# Fitting an antibody to the strands and loops of YmaF

This site on YmaF, an uncharacterized *Bacillus subtilis* protein, mixes tyrosine rings with acidic and basic side chains. An antibody Fv must cover the nonpolar surface while compensating any charged group it takes out of water. All structures and binding effects here come from computational prediction, not experiment.

Target: MNTLGLYQSDWSKAPPHAHAYHVKTTREQGHYHLIEGFTQPANGSNTDQHTHYYTGITSFENGHFHRYYGISGPAIPLADGTHYHEIEETTYLAYNEPIEIQYGGVVYDPGDDRRKTHRHTLKGKTREIVGNEPLGW

Starting Fv: VH: QVQLVQSGAEVKKPGASVKVSCKGSGYNFIPKLVHWVRQAPGQRLEWIGEIEPIENKARYNQKFKGRVTLTVDISASTAYMELSSLRSEDTAVYYCARGKNNSLILDIWGQGTLVTVSS VL: DVVMTQSPLSLPVTPGEPASISCRSSQSLLSDFGKDKLNWYLQKPGQSPQLLIYGASNRASGVPDRFSGSGSGTDFTLKISRVEAEDVGVYYCMQYWEERPTFGQGTKVEIK

Predicted structure:
Amino acid sequence: MNTLGLYQSDWSKAPPHAHAYHVKTTREQGHYHLIEGFTQPANGSNTDQHTHYYTGITSFENGHFHRYYGISGPAIPLADGTHYHEIEETTYLAYNEPIEIQYGGVVYDPGDDRRKTHRHTLKGKTREIVGNEPLGW
Amino acid sequence: QVQLVQSGAEVKKPGASVKVSCKGSGYNFIPKLVHWVRQAPGQRLEWIGEIEPIENKARYNQKFKGRVTLTVDISASTAYMELSSLRSEDTAVYYCARGKNNSLILDIWGQGTLVTVSS
Amino acid sequence: DVVMTQSPLSLPVTPGEPASISCRSSQSLLSDFGKDKLNWYLQKPGQSPQLLIYGASNRASGVPDRFSGSGSGTDFTLKISRVEAEDVGVYYCMQYWEERPTFGQGTKVEIK
Repeated sequence: MNTLGLYQSDWSKAPPHAHAYHVKTTREQGHYHLIEGFTQPANGSNTDQHTHYYTGITSFENGHFHRYYGISGPAIPLADGTHYHEIEETTYLAYNEPIEIQYGGVVYDPGDDRRKTHRHTLKGKTREIVGNEPLGW
Repeated sequence: QVQLVQSGAEVKKPGASVKVSCKGSGYNFIPKLVHWVRQAPGQRLEWIGEIEPIENKARYNQKFKGRVTLTVDISASTAYMELSSLRSEDTAVYYCARGKNNSLILDIWGQGTLVTVSS
Repeated sequence: DVVMTQSPLSLPVTPGEPASISCRSSQSLLSDFGKDKLNWYLQKPGQSPQLLIYGASNRASGVPDRFSGSGSGTDFTLKISRVEAEDVGVYYCMQYWEERPTFGQGTKVEIK
């Protein structure tokens, strides 16, 4: 378990999997961000309505980025025996350009200007299953 | 069951401080923002601020900046609001709340904590 | 700060009849992608506020369809098509433009 408590795989069960995602946020204050990454692993099939945690940072736009944390919707089966999940969440407030850069860390000004304080919504579908272990390993 | 449970009512004298707790259960507390809102008798609701538990970063309504402190104890799944230099006009019910998909669409509210400031 | 003004402030109603509450903001709440940052809440006597409508027109989970929201920009309306006894309480609009919420004065709905 990481410090955020987001890892939920049970390695005593069928091999866990993850999903790629690539989503644009809503436009706020004249811009949007790209949300790209992979969900956390989870055990599950296309019929058991399992979910995945997901987290990351957005693309860097207009001098800032956002963090996001979410739990997907349940597995939605597809005709080919695979599945996807819906993802929907609101980002944290902007993290502006760092005001100090040090080895191993950065310091950010969260922005005290009310007109620059904003959040974006992300909404989309996961893509293909990734990270399956091959049989026989 | 998702819920927010707040500490009990408090009676304070002017100039004192009060610390209200808000315990979350039934959800993953760590990534979720906690908002604080108050309502004086017969008055409109008033947003006090919010806290992000991961980096323990708060932001405040300017009206309260300098007198309010928001904190969180992640291990206890509990957020706190401390208001100092209390005045009689701080008499109010104080609520914590959580937003839909971590937004300001506040869909889950605590039961409220009455703070009474009287001499 | 964005000022929210509700009308009427007191609304006595007869059960079974419609009710309408107005909310006006001091600036437009319409976002770049066409959604208004406006919510409606009901605070029943002795209870915490409960969300009714978000984004000006979307009913929250579990809210009966007799409640509807409309409007855009600066002018918003909450309608109750047929008021029931359980609908009494104070109704508030709330905006969160620039992520700094403010509420209207409230509209007290009560049975005549």

Numbering is sequential along each chain. Antibody residues are marked heavy or light, and the incumbent is the best design so far.

## The heavy chain and the target's strands

Heavy E52 rests against target Y92. What is the likely effect of swapping E to L at heavy position 52?

Likely a gain in binding, making this variant the incumbent. Leucine touches both target Y69 and Y92, whose rings probably suit a hydrocarbon better than a carboxylate.

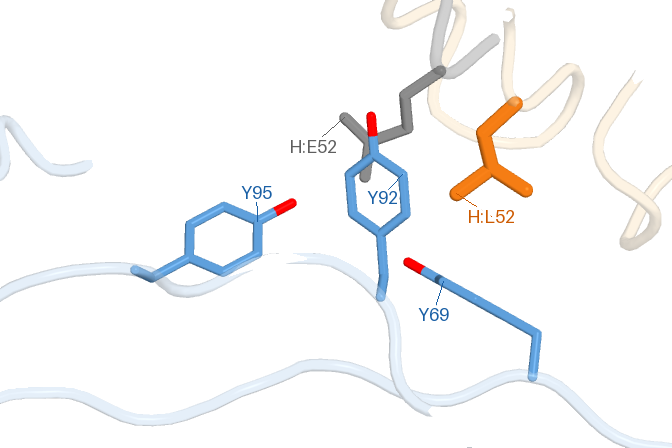
E to L at heavy 52, with the old side chain gray, the new orange, and target Y69, Y92 and Y95 blue. Dashes in these pictures mark polar contacts in a single prediction; only those that persist from model to model count as bonds in the text.

Heavy K32 forms a salt bridge and heavy N102 a hydrogen bond with target E89, while light F33 touches target T26. Is affinity likely to rise or fall with K to Y at heavy 32, N to A at heavy 102 and F to W at light 33?

It is likely to fall sharply, so the incumbent stays. No reliable binding geometry emerges. Removing partners of target E89 may contribute, but no swap is isolated.

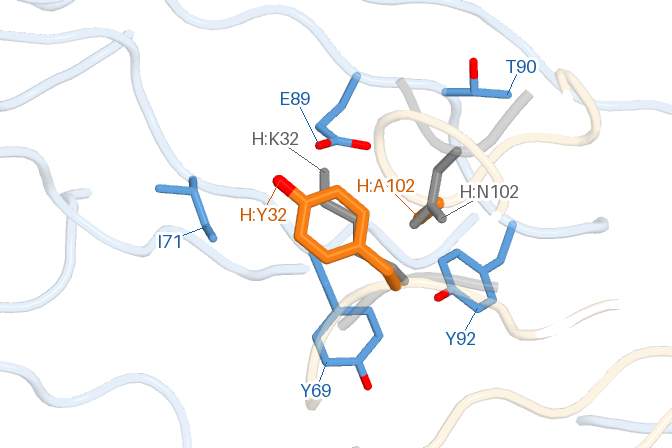
N to A at heavy 102 and K to Y at heavy 32, with target Y69 and E89.

Heavy P31 touches target L6. Is P to I there, with K to R at heavy 32 and F to D at light 33, an improvement or a regression?

A large predicted improvement, and all three swaps carry forward. Isoleucine reaches target L6, Y53, Y69 and I71. Arginine keeps the bridge to target E89 and hydrogen-bonds to the backbone of Y69. Aspartate still touches target T26, though near the like-charged E28. The added heavy-chain contacts plausibly outweigh that repulsion.

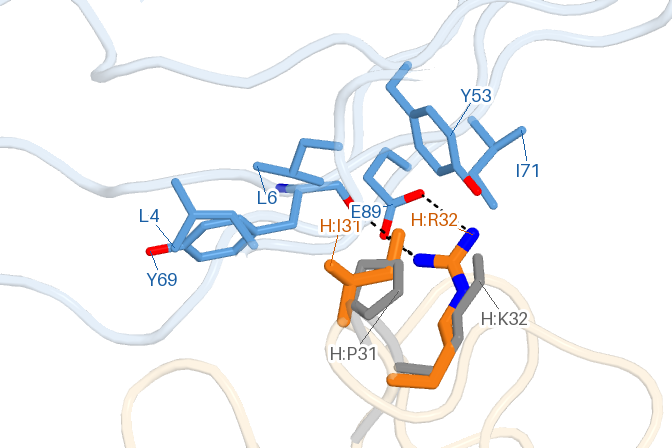
P to I at heavy 31 and K to R at heavy 32, with target Y53, Y69, I71 and E89.

Heavy L52 meets target Y69 and Y92, heavy L104 grazes target R119, and heavy D107 has no lasting partner. What is the likely effect of L to I at heavy 52, L to P at heavy 104 and D to T at heavy 107?

Likely no real change, and the incumbent remains. Isoleucine keeps both tyrosines, while the other two contribute little contact. New salt bridges to target E88 and D113 may offset lost bonds to target R67 and T90.

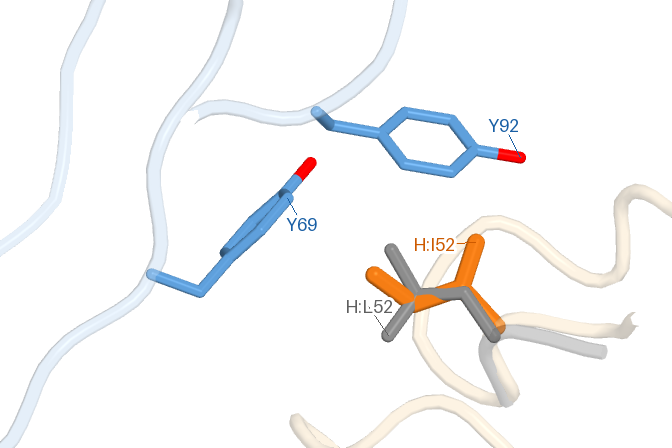
L to I at heavy 52, with target Y69 and Y92.

Heavy N28 hydrogen-bonds to target Y53 and the G5 backbone, while heavy L33 skims target Y92 and R119. Do N to P at heavy 28 and L to I at heavy 33 gain or lose affinity?

They likely gain, giving a new incumbent. Proline lies against target Y53 and I71, and isoleucine against Y92. Closer nonpolar packing may explain the pair's benefit.

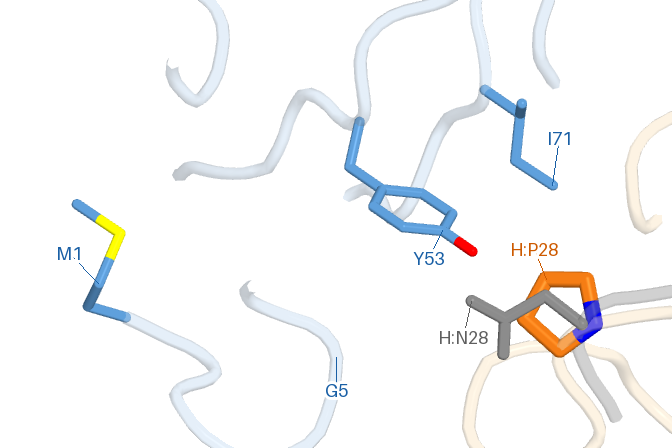
N to P at heavy 28, with target G5, Y53 and I71.

## Charged patches and the target's N-terminus

Heavy R59 sits near the like-charged target R119, heavy S103 grazes target T90, and light D33 touches target T26. Is a variant with R to S at heavy 59, S to Q at heavy 103 and D to T at light 33 better or worse?

It is predicted to be far worse and is set aside. Serine brushes target L93, glutamine hydrogen-bonds to T90, and threonine keeps T26. Heavy N101 loses its backbone pairing with target T90, but an earlier variant tolerates that loss, so the cause is unclear.

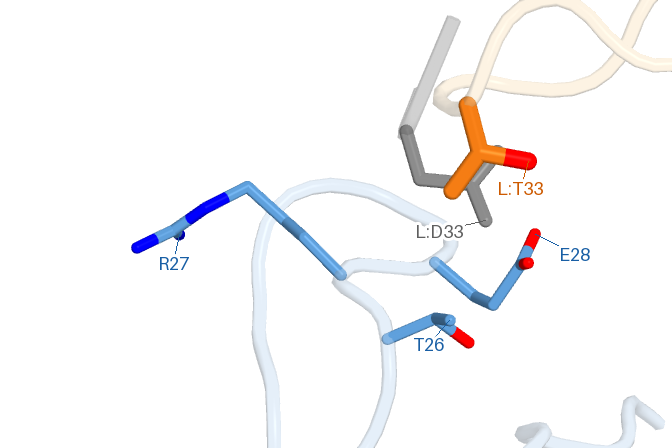
D to T at light 33, with target T26, R27 and E28.

Heavy E50 bridges to target R119, near heavy R59, and heavy I54 touches target Y69. What is expected from E to W at heavy 50, I to H at heavy 54 and R to A at heavy 59?

Likely a large loss in binding. Tryptophan contacts target L93 and R119, histidine hydrogen-bonds to R67 and Y69, and alanine finds no partner. The missing salt bridge and reduced packing around target Y53 and I71 may both matter.

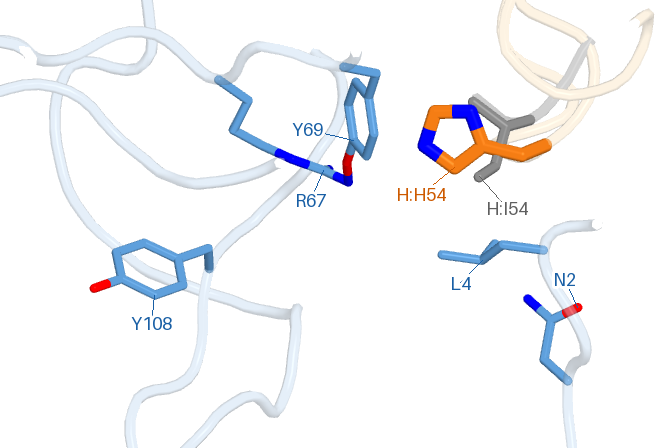
I to H at heavy 54, with target L4, R67 and Y69.

Heavy I30 only brushes target L4. Does I to A at heavy 30 gain or lose affinity?

Likely neither, so the incumbent stands. Alanine makes no stable contact, suggesting that the larger side chain adds little.

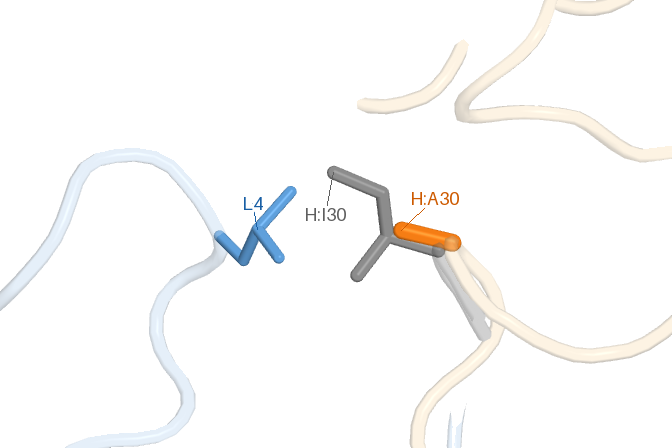
I to A at heavy 30, with target L4.

## Heavy CDR2 and light CDR3

Heavy E55 bridges to target R67, hydrogen-bonds to Y69 and Y95, and touches Y92. Light E98 bridges to target K116. Do E to W at heavy 55 and E to D at light 98 improve on the incumbent?

No, the prediction is a large regression. Tryptophan leans on target R67 and bonds to Y69, while aspartate merely grazes T117. Both salt bridges vanish, and either swap could be responsible.

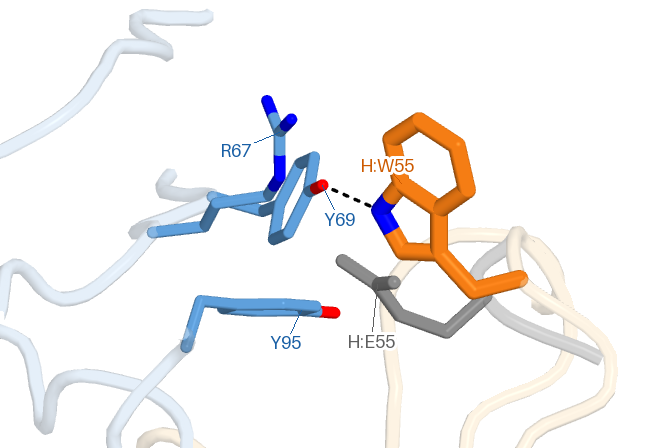
E to W at heavy 55, with the old binder overlaid on the new pose beside target R67, Y69 and Y95.

What is the likely effect of E to W at heavy 55 alone?

Likely a large loss, so this swap is damaging by itself. Tryptophan contacts target Y69 and V107, and heavy L52 loses target Y69. The bulky ring probably cannot replace glutamate's combined salt bridge and hydrogen bonds.

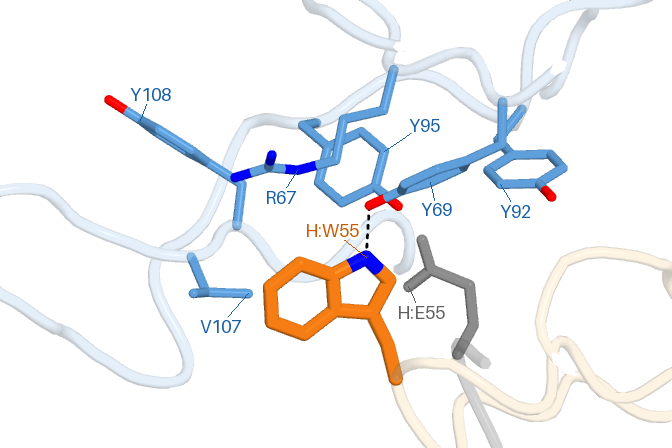
E to W at heavy 55, with target R67, Y69, Y95 and V107.

Heavy I54 rests on target Y69, and light W97 skims target K116. Is affinity likely to rise or fall with I to F at heavy 54 and W to Y at light 97?

It probably holds, and the incumbent is kept. Phenylalanine retains target Y69 and adds T3 and L4 without evident benefit. Tyrosine likewise scarcely reaches target K116.

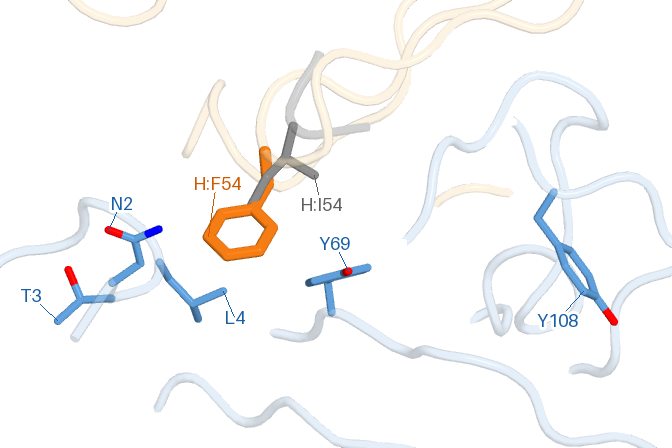
I to F at heavy 54, with target T3, L4 and Y69.

Heavy P28 covers target Y53 and I71, and heavy I54 meets target Y69. Are P to M at heavy 28 and I to Y at heavy 54 an improvement or a regression?

A predicted regression. Methionine trades target I71 for L6, while tyrosine keeps Y69 and hydrogen-bonds to the L4 backbone. Heavy I31 also loses target Y53, so poorer packing on the strands is a possible cause.

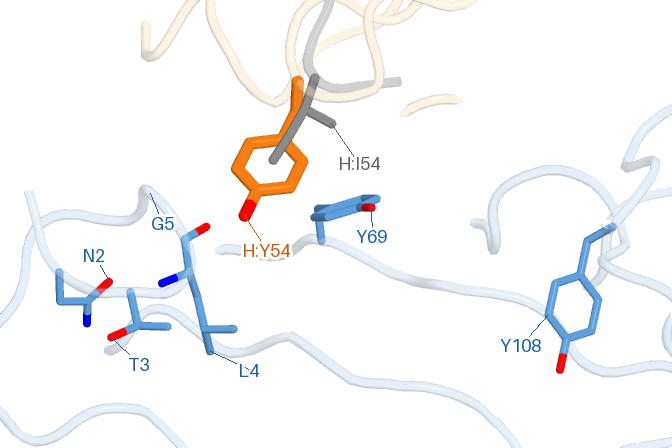
I to Y at heavy 54, with target L4, G5 and Y69.

## Around the rim

Heavy I30 grazes target L4, light D33 touches target T26 near E28, and light E98 pairs with target K116. What should follow from I to R at heavy 30, D to E at light 33 and E to G at light 98?

Likely no real change, and nothing carries forward. Arginine and glycine lack steady partners. Glutamate adds a hydrogen bond to the target R27 backbone, perhaps balancing the lost bridge.

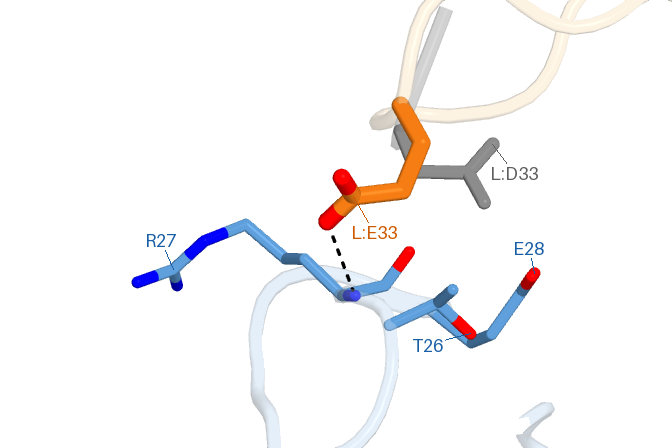
D to E at light 33, with target T26, R27 and E28.

Heavy K100 lightly contacts target E88 and T90. Does K to R at heavy 100 gain or lose affinity?

Likely neither, leaving the incumbent in place. Arginine keeps the charge and only brushes target E88, which may explain why the two are on par.

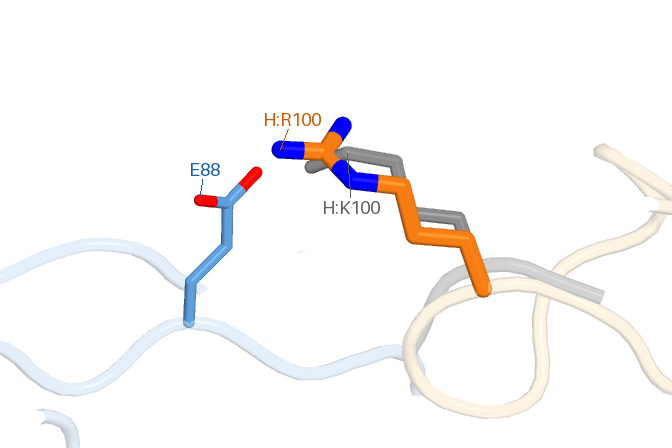
K to R at heavy 100, with target E88.

Heavy L52 touches target Y69 and Y92, heavy K57 meets target P110, and heavy L104 skims target R119. Is a variant with L to Y at heavy 52, K to D at heavy 57 and L to Y at heavy 104 better or worse?

It is predicted to be worse. Heavy Y52 keeps both rings, and heavy Y104 hydrogen-bonds to target R119. Aspartate bonds to target Y92 and R115 but approaches the acidic D112. That repulsion, or lost packing against target I71, may outweigh the additions.

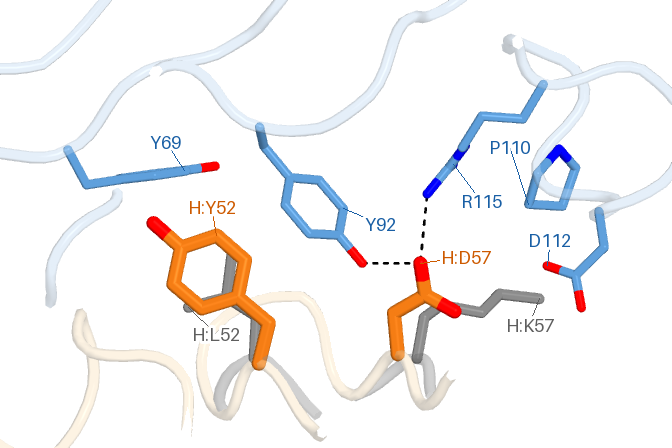
K to D at heavy 57 and L to Y at heavy 52, with target Y69, Y92, D112 and R115.

## The whole interface

The best design carries heavy P28, I31, R32, I33 and L52 with light D33, and is predicted to bind far better than the start.

Its sequence: VH: QVQLVQSGAEVKKPGASVKVSCKGSGYPFIIRIVHWVRQAPGQRLEWIGEILPIENKARYNQKFKGRVTLTVDISASTAYMELSSLRSEDTAVYYCARGKNNSLILDIWGQGTLVTVSS VL: DVVMTQSPLSLPVTPGEPASISCRSSQSLLSDDGKDKLNWYLQKPGQSPQLLIYGASNRASGVPDRFSGSGSGTDFTLKISRVEAEDVGVYYCMQYWEERPTFGQGTKVEIK

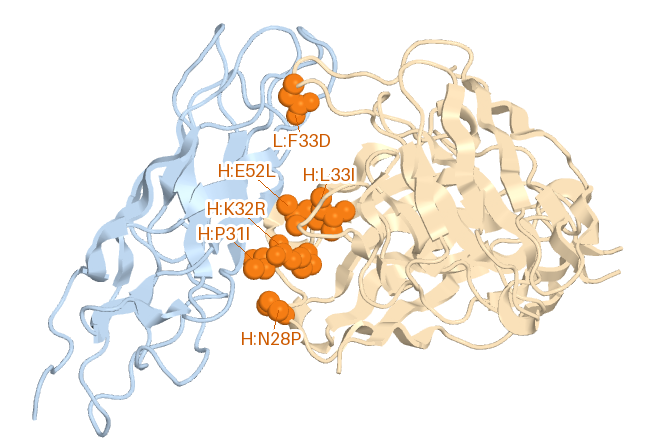
The final complex, with the target pale blue, the binder pale orange and side chains that differ from the start as orange spheres.

The predictions favor nonpolar, nonaromatic side chains at heavy 28, 31, 33 and 52, covering target Y53, Y69, I71 and Y92, although only leucine at heavy 52 is tested alone. Around them, they favor complementary charges: arginine at heavy 32 for target E89, glutamate at heavy 55 for target R67 and its neighboring tyrosines and, less certainly, glutamate at heavy 50 for target R119.

Heavy 30 appears tolerant, heavy 100 accepts arginine as well as lysine, and heavy 54 accommodates isoleucine or phenylalanine. The predictions disfavor tryptophan at heavy 55, along with combinations that add contacts elsewhere while loosening the packing against target Y53 and I71.